The target was an outer membrane protein beta-barrel domain-containing protein from Hymenobacter, possibly a single domain of it: MKFSAFLLGTALALPLAAAQTSPNKSYVGLNAGASFALGDFGKADYFNNQAGFAKTGLHVALDGAHFFGGGIVGLAGQVAFTDNGRLTAKDLTDQFGPGFTDGFGVAESTLRSDKRYRRLTAMVGPTFMFGGDKLKLEVRGLVGLVHSLGTPTVTVQLEDNDQTLLTQYSSTSTVFGYQAGLGLHYALTPALGVVLRGDYLGASDLSIDNANRTNNAGRLQTKQPVTALNTSLGLTFAFGK

The starting design was a 77-residue minibinder: MSEEEKEKRLEEIRERLKKLAEKNPQAQTLYILFERFRKNPSIKDKSPEHARAFLKHFFGDLPEELEEILKELKEIA

Computed backbone of the complex, before any changes:
């Protein structure tokens, strides 16, 4: 599609969709569901140094929107908590164990991990909602902050002398992020509804510190991409005119 | 390669690693592992690929000097 044709198509489609849409009330919603780690964030691949080993996990969000003049265009906001799991013993033994044991003399019992991928997000942006009184489709784009509450740690110790080869620390970085989302709203009553959501999350890389022997030679940072598909089911409370 | 040549090359690598390890956590980790492997000379199955992946995964990209050391260790093995 040429740029000119895209702009003209958009300029014609929005007024037509607005004319066919029932008035949109403001809403607030509470959503819960699953987060699917995407890209390198979700890779379980030792030889990919950006692989995060993140898992499918919990996503909980409080969101809402106000639609200007009850039209199709509004401003949405979200705060969310997401947990994408931890490094499992199987991740450590299947990915690091054979290489470490054979190559470096590091037994599996010397690798330890704790903490989980957990984050808070706070984002705002435009939203567009189309449809009739009972069933509406929402498309939104949000930008804001992604705050890491933690990332998995790794400690690698030599089995015979308690010497630490590596400490990977948990990240508490705050980075910029964005979401692109779809929501399918169904009205149960004039005020109460349900919503099915799918949100793509992207963010700047988290910084993770790594050290040997409790920082004797200082720390080096690695970068962890964070991308996820957050799916949820929510309850909405509509209010206003 | 003779055992004398092999040992001379390993000692040269040891000195390079020891110097790097004063300022670089990647090199410090590799130095500790290198000293362990030298004390156990019957260990023959070293995987430079796994060593490289370990160092990269937890410390990021390797400096050129460490890449050269890993290549030399593969040649000696």

The site combined a hydrophobic patch, including target Phe100, Phe104, Leu165 and Leu166, with loops around Tyr46, Asp160 and Asn212. The binder met it with helices 2 and 3. All structures and binding changes here were computed by a prediction model, not measured.

## Variant 1: N24L

Binding was examined for N24L, and the prediction was a large loss relative to the starting design. Binder Asn24, in the loop before helix 2, had only grazed target Ala217 and Leu220, and the variant could not be placed reliably. Such light contacts did not explain the loss, though asparagine may have helped shape the loop.

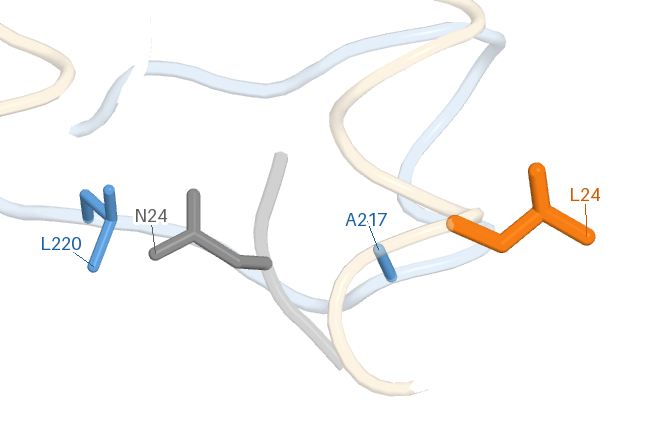
N24L, overlaid on the earlier pose near target Ala217 and Leu220, with the old side chain gray, the new one orange and target residues blue. Throughout, dashed lines are the polar contacts of just the one model drawn; the discussion ignores those that don't recur across predictions.

## Variant 2: T29S/F54V/G60H

With the running best as the baseline, T29S/F54V/G60H lowered predicted affinity. Binder Thr29 had hydrogen-bonded to target Asn212 and the Leu165 backbone, Phe54 had packed against target Phe100, Phe104, Val156 and Leu166, and Gly60 had skimmed Thr222. No dependable pose emerged. Valine may have underfilled the hydrophobic patch, but its effect was not isolated.

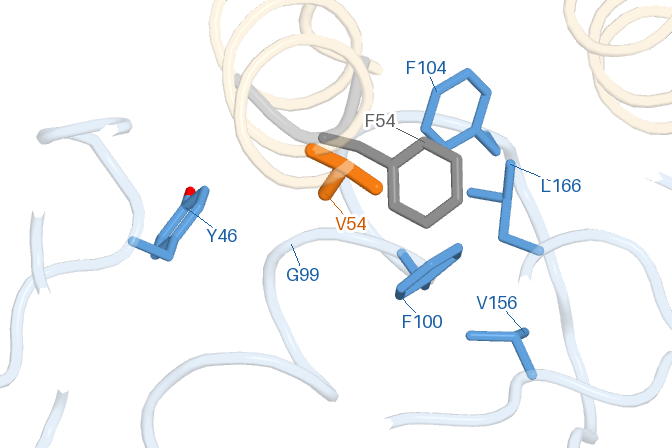
F54V with target Tyr46, Phe100, Phe104, Val156 and Leu166.

## Variant 3: H57Y/F58V

H57Y/F58V made the binder bind worse in the prediction. In helix 3, His57 had rested on target Ala51 and Phe96, and Phe58 on target Phe96, Val154, Leu166 and Gln168. The new pose was uncertain. One ring grew while its neighbor was removed, and this variant alone could not separate the effects.

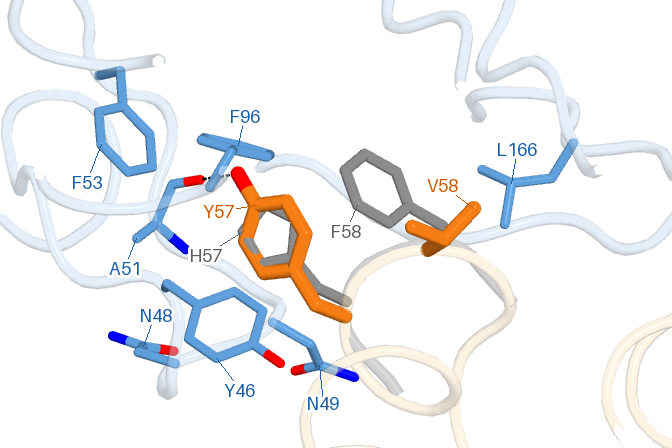
H57Y/F58V with target Tyr46, Ala51, Phe53, Phe96 and Leu166.

## Variant 4: K23F/I32K/F54Y

For K23F/I32K/F54Y, the computed result was a loss against the running best. Binder Lys23 had hardly reached the target, whereas Ile32 had lain against target Gln163 and Leu165. Without a reliable pose, either a charge beside Leu165 or a hydroxyl in the greasy surroundings of binder position 54 was a plausible cost.

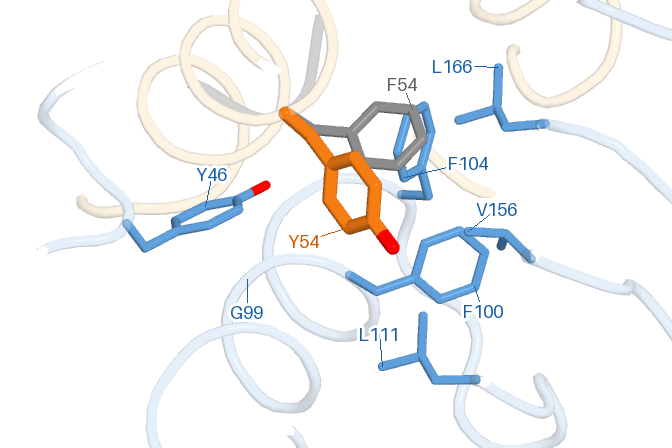
F54Y with target Tyr46, Phe100, Phe104, Val156 and Leu166.

## Variant 5: A53E/F59W

Relative to the running best, A53E/F59W reduced expected affinity. Binder Ala53 had faced target Tyr46 and Phe47, and Phe59 had nestled among target Leu166, Asn210, Ala211 and Leu220. The complex was not modelled with confidence. Glutamate may have suited the aromatic rings poorly, or tryptophan may have been too bulky.

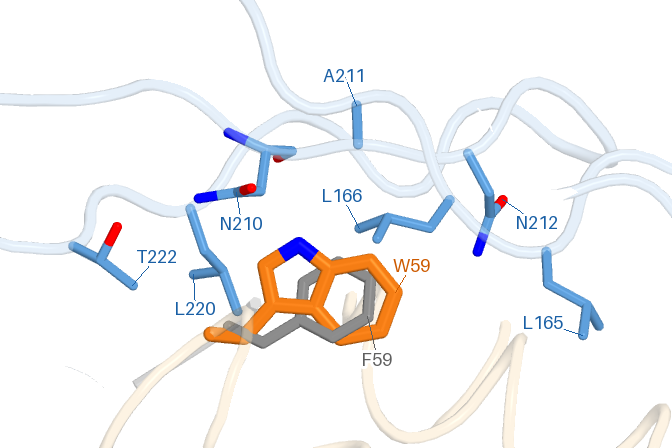
F59W with target Leu166, Asn210, Ala211 and Leu220.

## Variant 6: R36W/E49G/F58V

R36W/E49G/F58V was predicted to make binding far worse. Binder Arg36 had formed a salt bridge with target Asp160 and leaned on Leu158, while Glu49 had only brushed target Phe47. No clear pose was found. Losing the charge pair, putting flexible glycine in helix 3 and removing the binder's Phe58 ring could each have contributed.

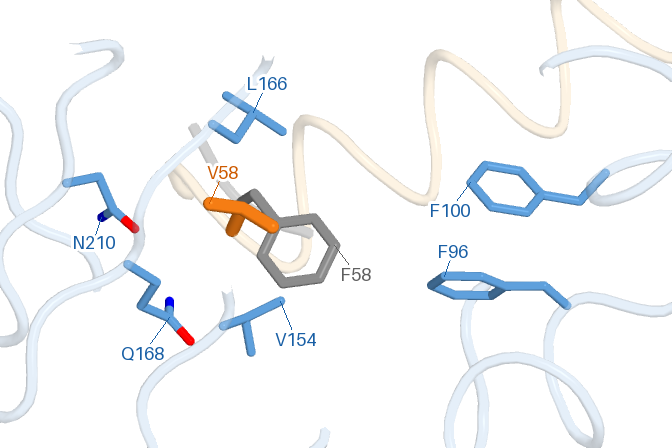
F58V with target Phe96, Val154, Leu166 and Gln168.

## Variant 7: T29I/K56L/H57N

The prediction for T29I/K56L/H57N was a loss relative to the running best. Isoleucine lacked the hydrogen-bonding hydroxyl of binder Thr29, and asparagine lacked the ring that His57 had laid on target Ala51 and Phe96. Binder Lys56 had merely grazed target Asn49. The pose was unresolved, leaving the cause open.

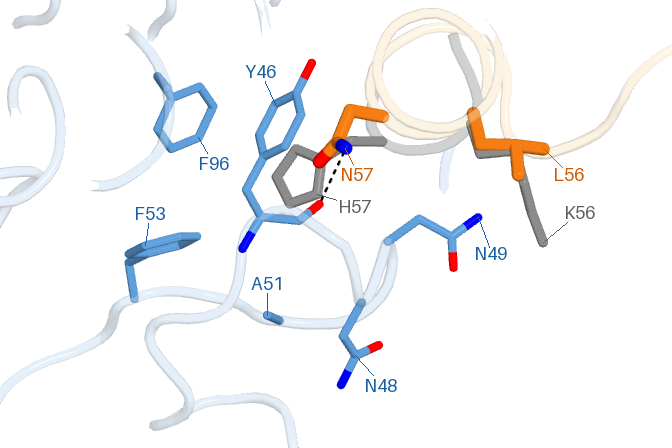
H57N/K56L with target Asn49, Ala51 and Phe96.

## Variant 8: R36L/A53R

Against the running best, R36L/A53R lowered modelled affinity. Leucine could not keep the binder's salt bridge to target Asp160, and arginine put a long, charged chain where alanine had met target Tyr46 and Phe47. Either might have mattered, and there was no trustworthy pose to consult.

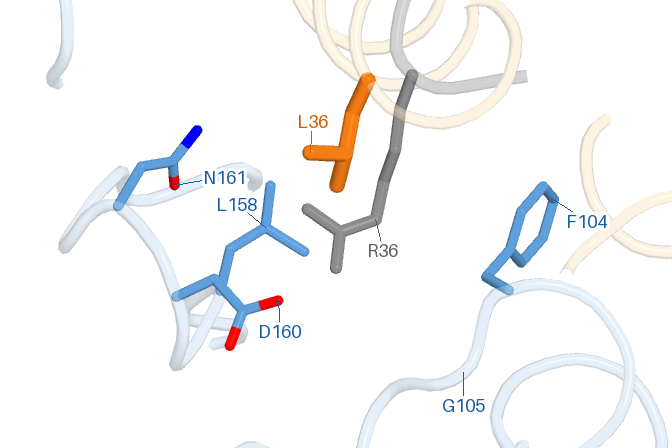
R36L with target Phe104, Leu158 and Asp160.

## Variant 9: F59L

F59L left predicted binding about the same. Leucine kept the packing against target Leu166 and Leu220 but gave up Asn210 and Ala211. Elsewhere, binder Ser47 gained a hydrogen bond to the target's Asp102 backbone, and Thr29 lost its bond to Leu165. Hydrophobic contact here apparently did not require a ring, but the replacement was not carried forward.

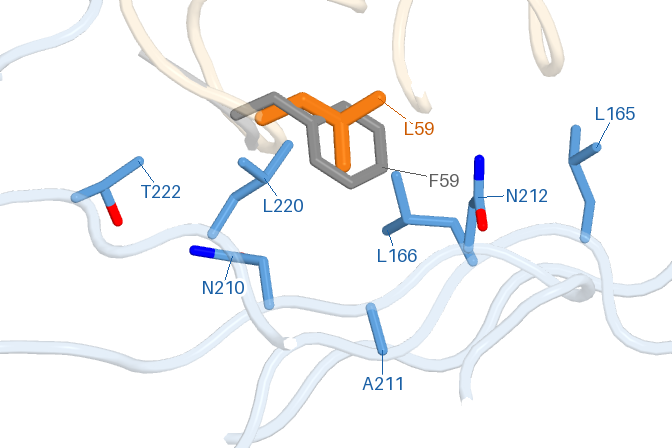
F59L with target Leu166, Asn210, Ala211 and Leu220.

## Variant 10: H57Y

For H57Y, the computed result was a gain, making it the running best. Tyrosine kept histidine's contacts with target Ala51 and Phe96, added Tyr46, Asn48, Asn49 and Phe53, and hydrogen-bonded to the Ala51 backbone. A longer aromatic with a polar tip seemed to suit this loop of mixed aromatic and polar residues. Since variant 3 differed only by F58V, its loss could now be traced to that replacement.

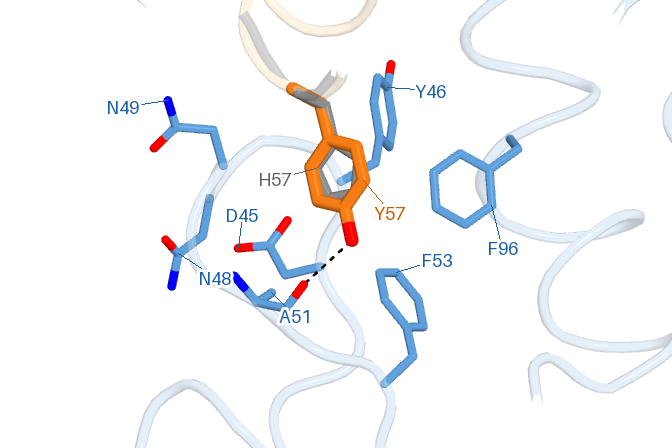
H57Y with target Tyr46, Asn48, Asn49, Ala51, Phe53 and Phe96.

## Variant 11: L30I/A51N/A53Y

With the H57Y design as the baseline, L30I/A51N/A53Y lowered predicted affinity. Binder Ile30 lost leucine's contact with target Phe104. Binder Asn51 stayed against Phe104 and hydrogen-bonded to its backbone, but lost Gly103. Binder Tyr53 reached only the rings that alanine had, target Tyr46 and Phe47. The new bond may not have repaid the lost packing and a polar group in the hydrophobic patch.

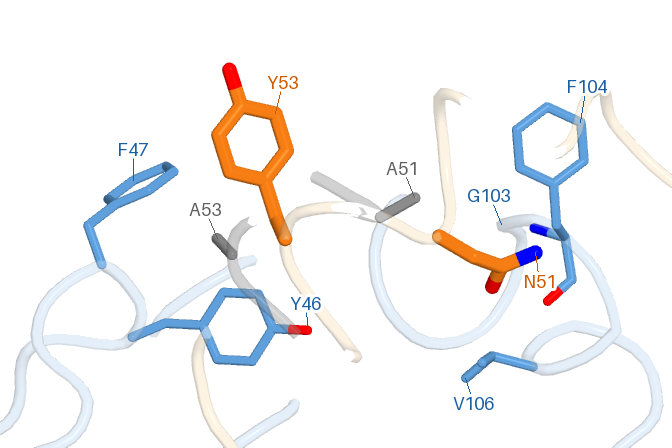
A53Y/A51N with target Tyr46, Phe47, Gly103 and Phe104.

## Variant 12: S47A/A53T

S47A/A53T made the binder bind far better in the prediction, and both replacements joined H57Y in the running best. Binder position 47 traded a hydrogen bond to the target's Asp102 backbone for packing on Phe104. Thr53 kept alanine's partners, target Tyr46 and Phe47, and binder Thr29 regained its bond to the Leu165 backbone. Compact side chains may have seated helix 3 better, though neither replacement was tried alone.

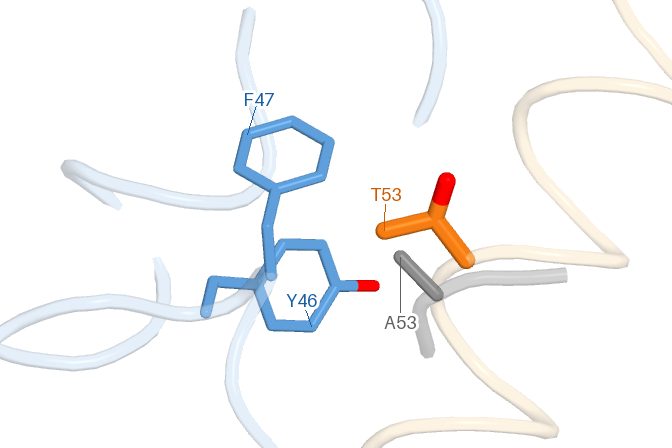
A53T with target Tyr46 and Phe47.

## Variant 13: K23A/I32M/L33F

The modelled result for K23A/I32M/L33F was a large loss against the running best. Binder position 23 stayed peripheral. Met32 kept target Leu165 but exchanged Leu158 and Gln163 for Thr214, while Phe33 added target Phe100, Val106 and Leu158 to leucine's contacts. However, binder Pro25, Gln28 and Thr29 each lost an interaction, suggesting that the extra bulk had shifted helix 2.

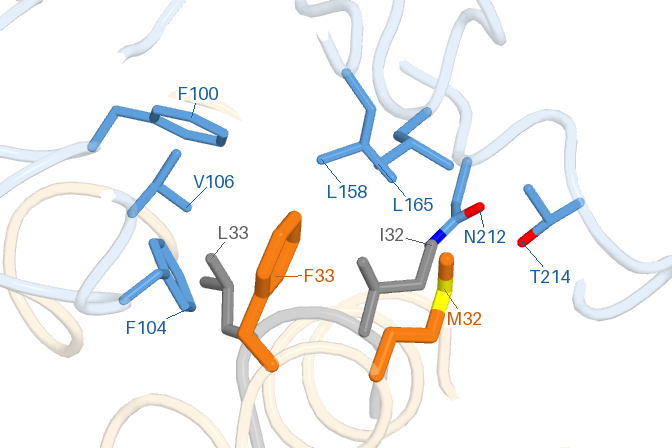
I32M/L33F with target Phe100, Phe104, Val106, Leu158, Leu165 and Thr214.

## Variant 14: Q26K

Compared with the running best, Q26K sharply lowered expected affinity. Lysine packed against target Leu220, which glutamine had only skimmed. Binder Ala21 lost its backbone hydrogen bond to target Asn215, and Pro25 and Gln28 lost packing, although Arg36 gained a salt bridge to target Glu159. A charge beside leucine may have been unfavorable, but these mixed changes did not explain so large a drop.

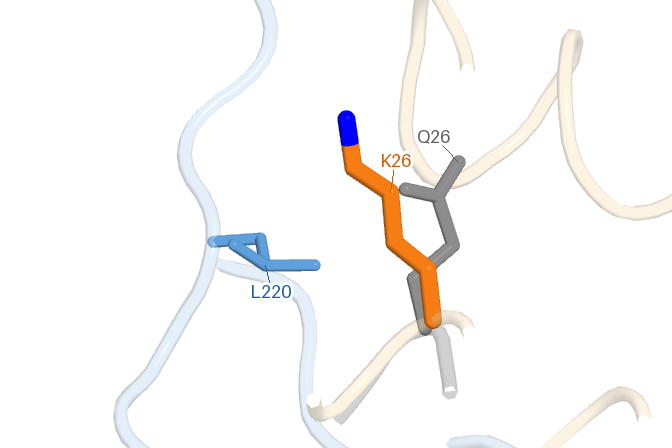
Q26K with target Leu220.

## Variant 15: N24M/Y57N

N24M/Y57N was predicted to make binding far worse. Asparagine was probably too short to reproduce the packing of binder Tyr57 across the target's Tyr46 loop, or its bond to the Ala51 backbone. The variant had no reliable pose. Methionine at binder position 24 was also suspect, since leucine there had been costly alone.

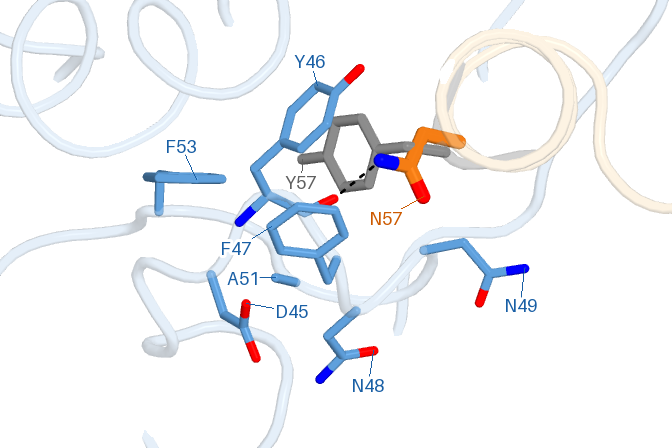
Y57N with target Tyr46, Asn48, Asn49, Ala51 and Phe53.

## Variant 16: F37M/H50E/K56D

For F37M/H50E/K56D, the prediction was a gain, and all three replacements entered the running best. Binder Met37 settled against target Phe104, which phenylalanine had scarcely reached. Glu50 kept histidine's packing on target Gly99 and Phe100, added Gly97, and hydrogen-bonded to the Gly99 and Phe100 backbone. Carboxylates suit exposed amides at the start of a helix, a plausible benefit here. Binder Asp56 gained a backbone hydrogen bond to target Asn49. The credit could not be divided.

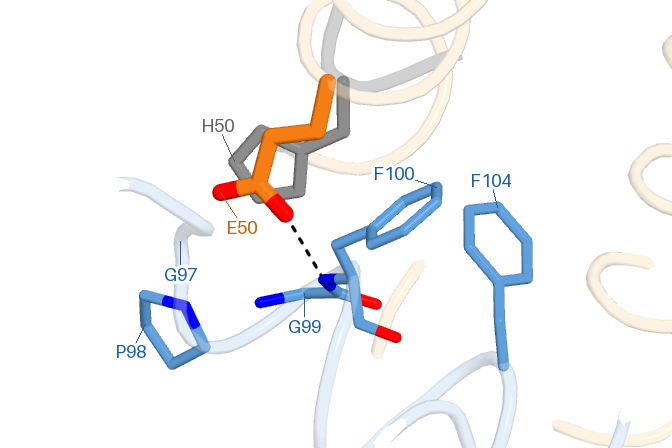
H50E with target Gly97, Pro98, Gly99 and Phe100.

## Variant 17: K23Y

With the updated running best as the baseline, K23Y lowered computed affinity. Like lysine, tyrosine at this helix 1 position only brushed target Ala217. Farther away, binder Arg36 lost a hydrogen bond to the target's Phe104 backbone. The local contacts offered no explanation.

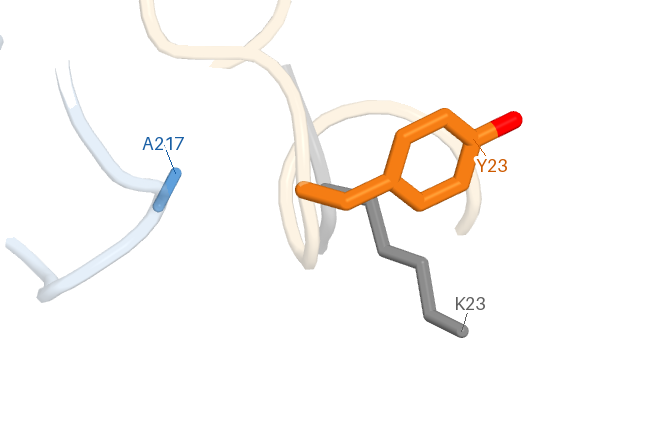
K23Y with target Ala217.

## Variant 18: F54G

F54G made the binder bind far worse in the prediction. The backbone hydrogen bond to target Tyr46 survived, but packing against Phe100, Val156, Leu165 and Leu166 vanished, and binder Glu50 lost its packing on Phe100. Glycine probably left a cavity and may also have loosened helix 3.

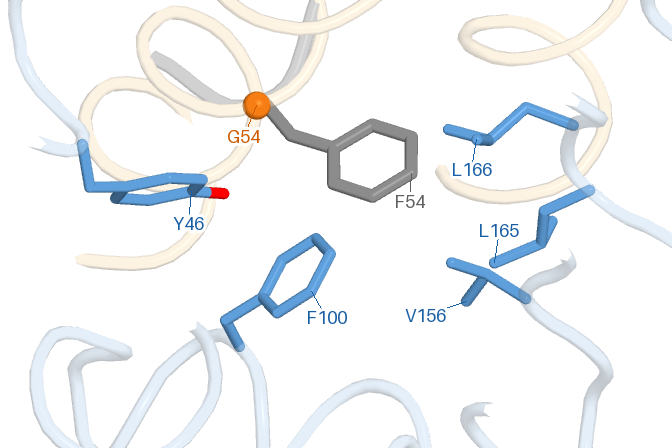
F54G with target Tyr46, Phe100, Val156, Leu165 and Leu166.

## Final design and target preferences

The overall best was variant 16, carrying F37M/S47A/H50E/A53T/K56D/H57Y. It had a confidently modelled interface and was predicted to bind far better than the starting design.

Its sequence was: MSEEEKEKRLEEIRERLKKLAEKNPQAQTLYILFERMRKNPSIKDKAPEEARTFLDYFFGDLPEELEEILKELKEIA

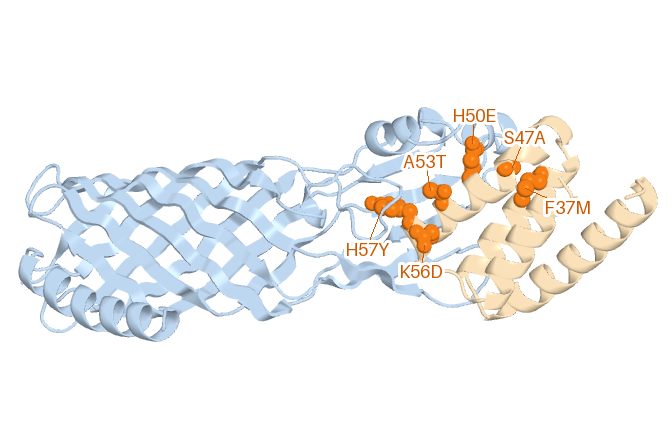
The final complex, with the target pale blue, the binder pale orange and side chains that differ from the start as orange spheres.

The predictions favored a hydrophobic center on helix 3: binder Phe54 against target Phe100, Val156 and Leu166, Phe58 against Val154 and Leu166, and phenylalanine or leucine at 59 against Leu166 and Leu220. Tyrosine at binder position 57 was favored for spanning the target's Tyr46 loop and bonding to its backbone.

Around that center, the preferred binder covered target Phe104 with Leu33, Met37, Ala47 and Ala51, set a compact Thr53 against target Tyr46 and Phe47, and offered Glu50 and the backbone of Asp56 for hydrogen bonds. On helix 2 it kept Thr29 bonded to target Leu165 and Asn212, and Arg36 paired with Asp160. Support for these choices came from grouped replacements and modelled contacts, so it was less direct.

The predictions argued against stripping binder Phe54 or shrinking Phe58 to valine and, less directly, against enlarging positions 32 and 33 together or putting long or bulky side chains at 53. They also disfavored Tyr23, Leu24 and Lys26 in the binder, each costly alone even though the original residue had made little contact with the target.